Editing a minibinder against a Streptomyces M23 peptidase

The surface that the binder covered on its target, peptidase M23 from Streptomyces, took in a short helix, neighbouring strands and loops, and part of the N-terminal segment. All structures and binding effects described here were computed, and it would take experiments to confirm them.

Target sequence: MIKSRLGALALTAASAGILSIVPTQAHAAGGSSGCISNAATPSQAFCFFYNSNLGGSYAGMATRQATLAGHKFSYVGTTNAGIGQNVMNNSASVYNNNSTCVRIYYNSNFAGPSDTVSARSGRNLANTYNNNASSLPC

Starting binder, 77 residues: SELAEKRAEFIGELKELTAELAKTTDPAERKEILKEIKEVLDEATEEFPDDPVFNNVKILLEGGNFDEAEVMVFLNQ

The two are predicted to dock like this:
């Protein structure tokens, strides 16, 4: 049982490194934290990810996109998989850092099969997996 | 409420385990902590199947990318 693991404090040397250990900062910079923690910027608060489970490179945008053409996975996320590639018809998961739900559509102009992602939620795409062409807030 | 207290208990446990994981560099010890996190998440998602916080943390765990800083962002919502 490791419930008392808090008593095994390595030391206060961490006091410098409280935020110490640089890997934590590097993870924050390299993970999806830009999308997840970016609550103040609606124009970037809806994110498509190249890989499932909020993995790979990502792109943030506003929730309403009549076409995803022109968006590129411009940020390295958990890995650089997909970096520089088109978001349109090439995304596996999303994170919605907005207070309303968003629908992702198979066709441009909000047409065809769709996936819905709730407010403040991530999900893997199903109906629009690698066939994501537009999005619209609910 | 009773549900709010149960939820807060799960959140508290996940925060403690995530903080412990953030201080742990040994791979075997990290694996043990991640196993415990998964056990807590399995219980939490059974009790609160539609809670976005538990589901978001579970997505990160299943993807093999358990970034402690990102997880703490979810847990502090």

Each mutant was made from the best design so far, called the parent, and compared with it. An edit was carried forward only if it improved on the parent.

The first mutant had aspartate in place of Asn56, a helix 3 residue that hydrogen-bonded to the backbone of target Arg120 and Gly122. With this edit, the binder was predicted to underperform the parent. No reliable bound arrangement emerged. Aspartate keeps the shape of asparagine but adds a charge and cannot donate a side-chain hydrogen bond, which may have suited that backbone poorly.

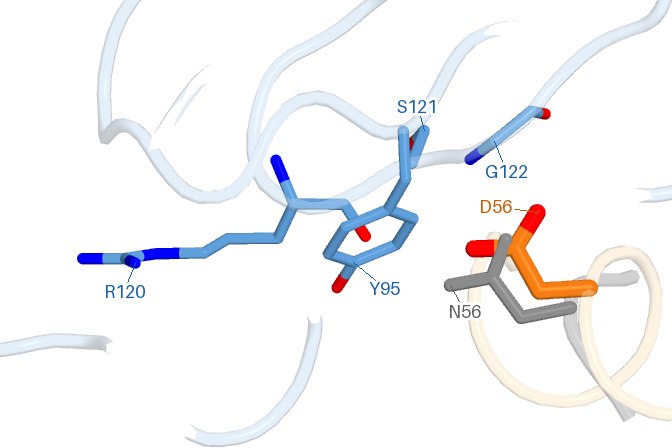
Aspartate (orange) in place of Asn56 (gray), laid onto the parent's pose, with target Tyr95, Arg120, Ser121 and Gly122 in blue. Only one of the repeated predictions is pictured each time, with dashes for its possible hydrogen bonds; the description keeps to bonds found in a majority of the models.

Tyrosine went in place of Glu62, which only grazed target Asn53 from helix 3. Against the parent, the computed result was worse. The mutant could not be placed with confidence, and so slight an original contact did not explain why.

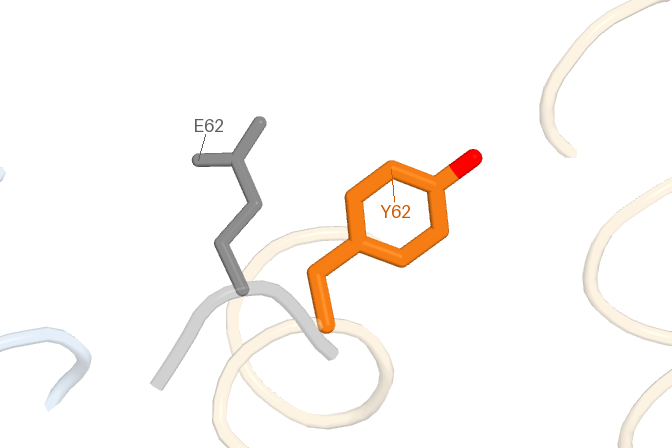
Tyrosine in place of Glu62, with no target residue near enough to be drawn.

In helix 4, lysine was tried in place of Glu70, which lay against target Gly31, Ser32 and Ile36 and hydrogen-bonded to the Ser32 backbone. The edit was likely a setback. The binding mode became uncertain, perhaps because a positive charge is unwelcome at the start of the target's short helix, where backbone amides are exposed.

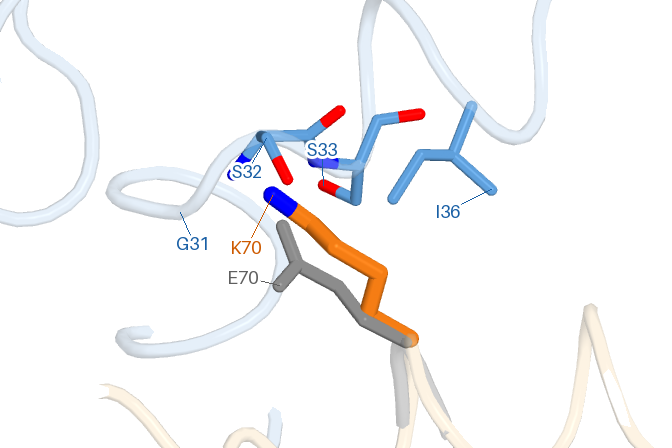
Lysine in place of Glu70, overlaid on the parent's pose beside target Gly31, Ser32, Ser33 and Ile36.

Methionine in place of Asn56 returned to the residue that bonded to the backbone of target Arg120 and Gly122. Predicted affinity turned out lower, and no dependable pose was found. Since both a charged and a nonpolar replacement lost ground, the amide's hydrogen bonding probably mattered.

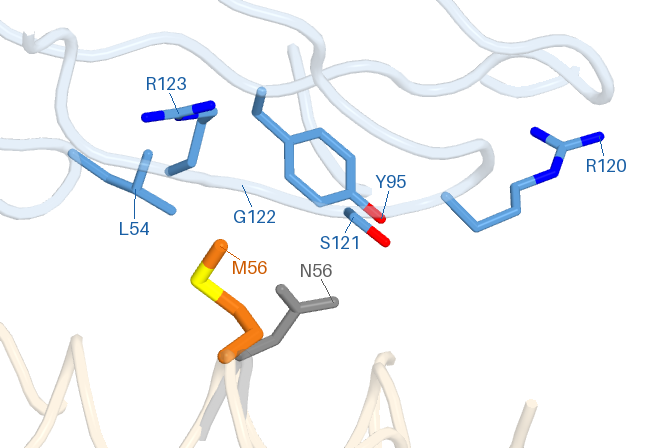
Methionine in place of Asn56, on the parent's pose, near target Leu54, Tyr95 and Arg120 to Arg123.

Another mutant carried tryptophan in place of Phe74, whose ring reached from helix 4 to target Ile36 and Tyr95. Modelled binding moved downward relative to the parent. The complex was poorly defined, and the larger indole may not have fitted the space that phenylalanine occupied.

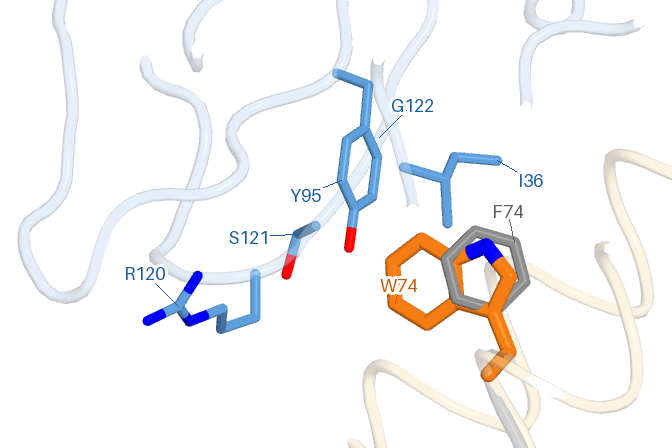
Tryptophan in place of Phe74, on the parent's pose, with target Ile36, Tyr95 and Arg120 to Gly122.

Next door, leucine went in place of Val73, which rested on target Ile36 and Ser37. With leucine, the binder matched the parent in the prediction, so valine stayed. The pose shifted and leucine met target Ser33 and Ile36, apparently trading one modest contact for another.

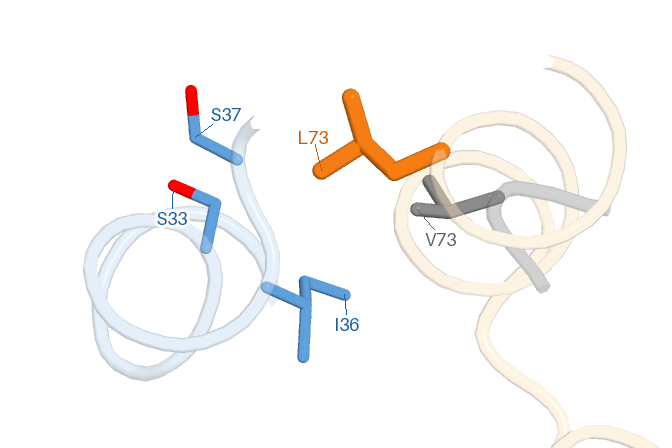
Leucine in place of Val73, beside target Ser33, Ile36 and Ser37.

Methionine was put in place of Ile59, a helix 3 residue touching target Asn53, Leu54 and Gly122. The computed comparison came out better, and this mutant became the parent. Methionine kept those partners and added target Arg123, plausibly through its longer, more flexible chain. The binder also shifted: its Leu17 met target Leu6, its Ile33 met target Leu9, and its Glu39 formed a salt bridge with target Arg5, while its Glu70 left target Ile36. Some of the gain may have come from this repositioning.

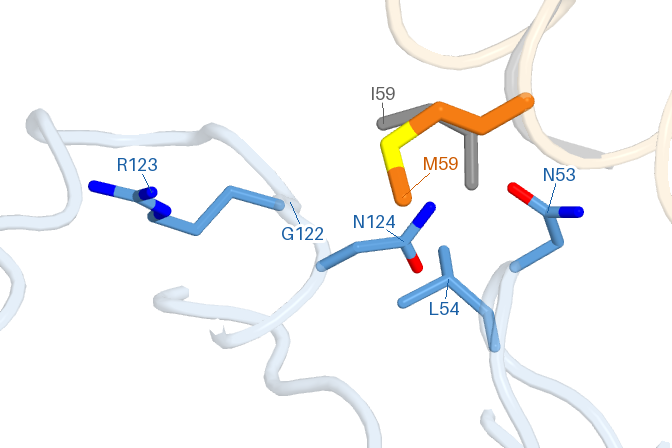
Methionine in place of Ile59, with the old binder laid onto the new pose, near target Asn53, Leu54, Gly122 and Arg123.

In helix 1, lysine went in place of Glu9, which leaned on target Ile2. The edit was likely a wash and was not kept. Lysine only brushed Ile2, suggesting that neither this contact nor the charge here counted for much.

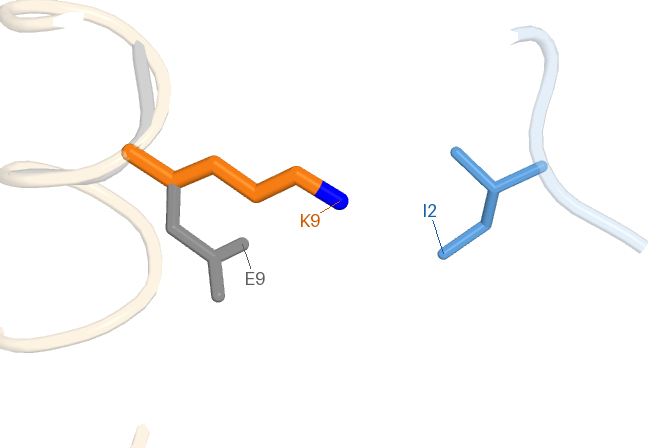
Lysine in place of Glu9, with the old binder laid onto the new pose, beside target Ile2.

Lysine in place of Glu70 was then tried on the Met59 parent, where the glutamate touched target Gly30 and hydrogen-bonded to Ser32 and the backbone of Gly30 and Ser33. Computed affinity again turned out lower, with no trustworthy pose. Lysine presumably gave up those bonds and offered nothing useful in return.

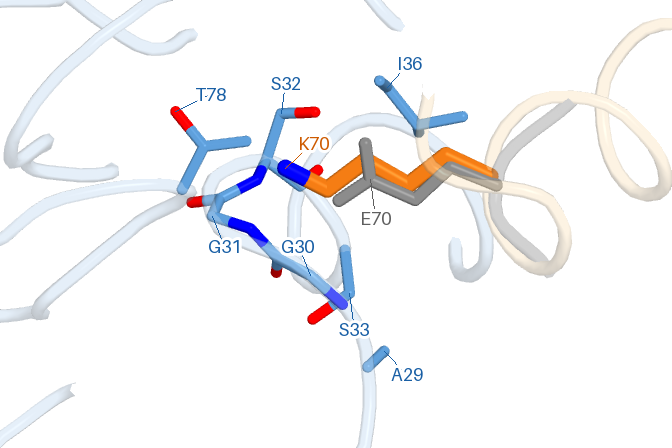
Lysine in place of Glu70, on the parent's pose, with target Ala29 to Ser33, Ile36 and Thr78.

Serine was placed in helix 4 in place of Val73, which still sat against target Ile36 and Ser37. Predicted binding moved downward. Serine lost Ile36 and scarcely reached Ser37. Taken with the tolerated leucine, this pointed to a need for some nonpolar bulk.

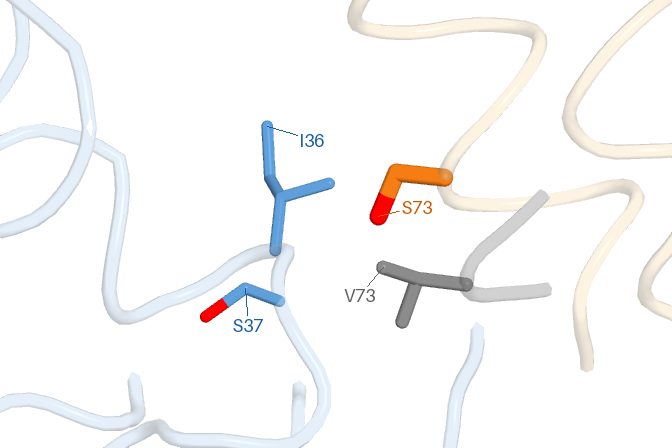
Serine in place of Val73, beside target Ile36 and Ser37.

Glutamate went in place of Phe74, the ring lying on target Ile36 and Tyr95. With this edit, the binder was expected to underperform the parent by a wide margin. It found no convincing position, probably because a charged group had replaced a ring against a largely hydrophobic patch.

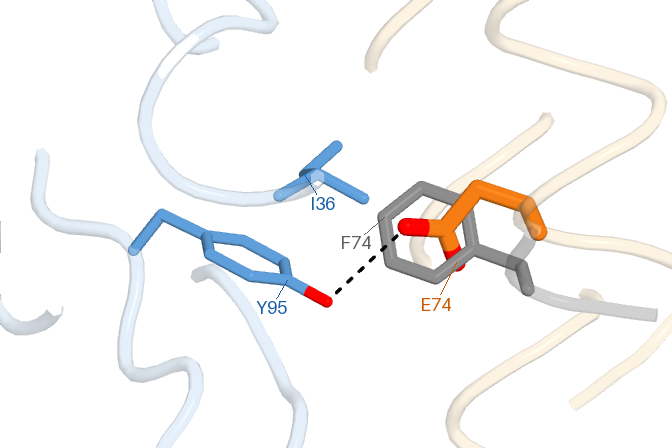
Glutamate in place of Phe74, with target Ile36 and Tyr95.

Tyrosine was tried in place of Gly63, a helix 3 residue in marginal contact with target Asn53. Set against the parent, the prediction was far worse, and the pose was unresolved. A bulky ring may have had no room where the helix passed this target loop.

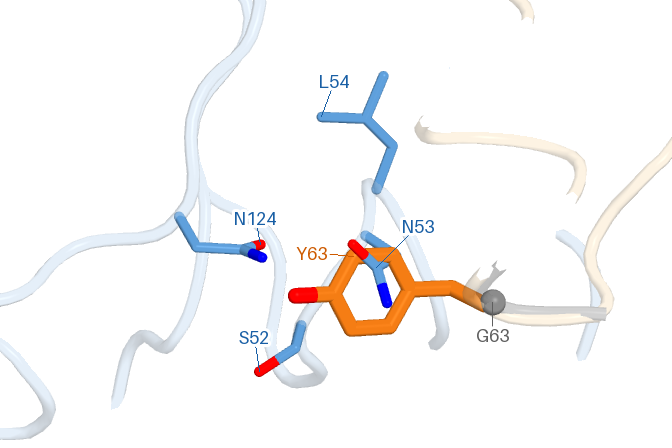
Tyrosine in place of Gly63, on the parent's pose, near target Ser52, Asn53, Leu54 and Asn124.

In the loop after helix 3, histidine went in place of Asn65, which touched and hydrogen-bonded to target Thr78. The edit was likely an improvement, and it joined Met59 in the parent. The pose shifted, and histidine lay against Thr78 without the hydrogen bond. The contacts alone did not account for the gain.

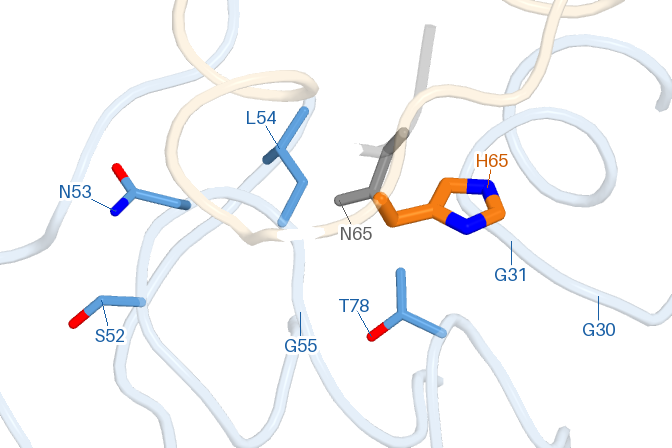
Histidine in place of Asn65, with target Gly30, Gly31, Ser52 to Gly55 and Thr78.

Glycine was put in place of Met59, which spanned target Asn53, Leu54, Gly122 and Arg123. Expected affinity turned out far lower, and no well-defined complex remained. Glycine removed the packing that isoleucine and methionine had supplied, and it may also have loosened helix 3.

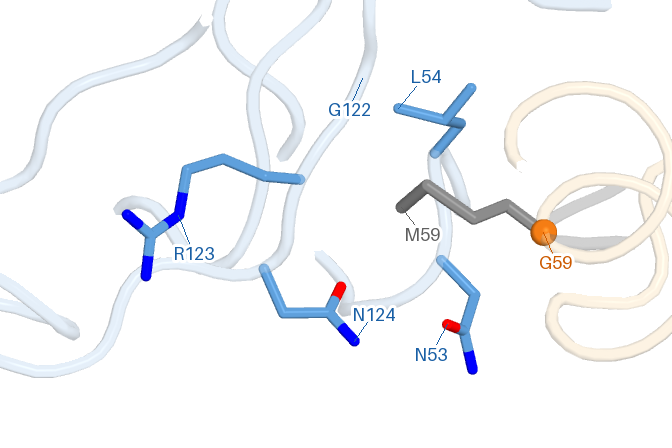
Glycine in place of Met59, on the parent's pose, near target Asn53, Leu54, Gly122 and Arg123.

Phenylalanine went in place of Glu70, which in this parent touched target Ser32 and hydrogen-bonded to the Ser33 backbone. Modelled binding moved sharply upward, and the edit was kept. The ring settled against target Ser32, Ser33, Ile36 and Tyr95. As the pose adjusted, binder His65 reached target Thr79, binder Asp67 bonded to the backbone of target Ser32, and binder Phe74 exchanged target Ile36 for Leu54. An aromatic ring probably used this partly hydrophobic site better than either charged side chain could.

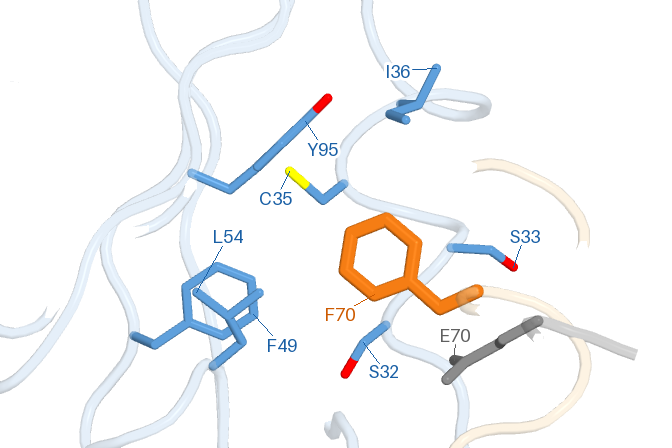
Phenylalanine in place of Glu70, among target Ser32, Ser33, Ile36, Phe49, Leu54 and Tyr95.

In helix 1, aspartate was tried in place of Leu17, which lay against target Arg5. With aspartate, the binder was predicted to fall far short of the parent, and its placement became unreliable. Although aspartate can pair with arginine, leucine may have been needed to cover the arginine's nonpolar stem or to support the binder's own fold.

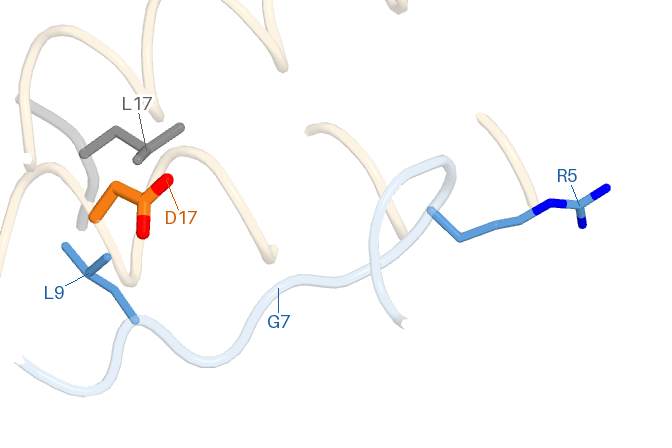
Aspartate in place of Leu17, with target Arg5, Gly7 and Leu9.

The best design overall carried methionine in place of Ile59, histidine in place of Asn65 and phenylalanine in place of Glu70. It was predicted to be far better than the starting binder, with a confidently modelled interface.

Final binder: SELAEKRAEFIGELKELTAELAKTTDPAERKEILKEIKEVLDEATEEFPDDPVFNNVKMLLEGGHFDEAFVMVFLNQ

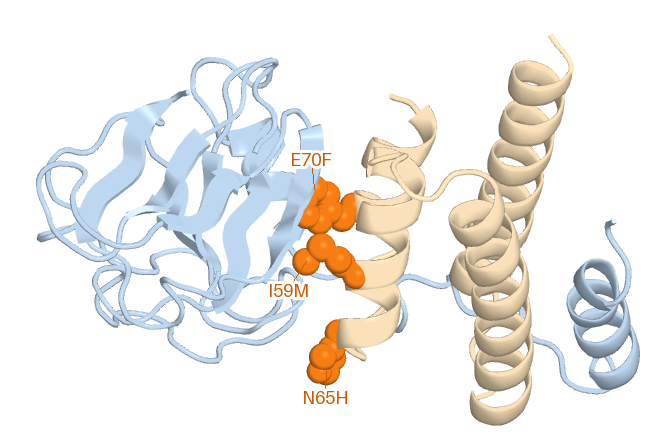
The whole final complex, with the target pale blue, the binder pale orange and the side chains that differ from the start as orange spheres.

Against this target, the predictions favored a hydrophobic centre covering target Ile36, Leu54 and Tyr95. The binder supplied it with phenylalanines at 70 and 74, a long, flexible methionine at 59 and leucine at 60, while valine or leucine served at 73. Around that centre they favored histidine at 65 against target Thr78 and Thr79, and a neutral amide at 56 for the backbone of target Arg120 and Gly122. Binder Asp67 and Gln77 added hydrogen bonds, and binder Glu13 and Glu43 formed salt bridges with target Arg5, though none of these was tested by an edit. Leucine was preferred to aspartate at 17, beside that same arginine. The predictions also argued against charge at 56, 70 or 74, tryptophan at 74, tyrosine at 62 or 63, and stripping nonpolar bulk from 59 or 73.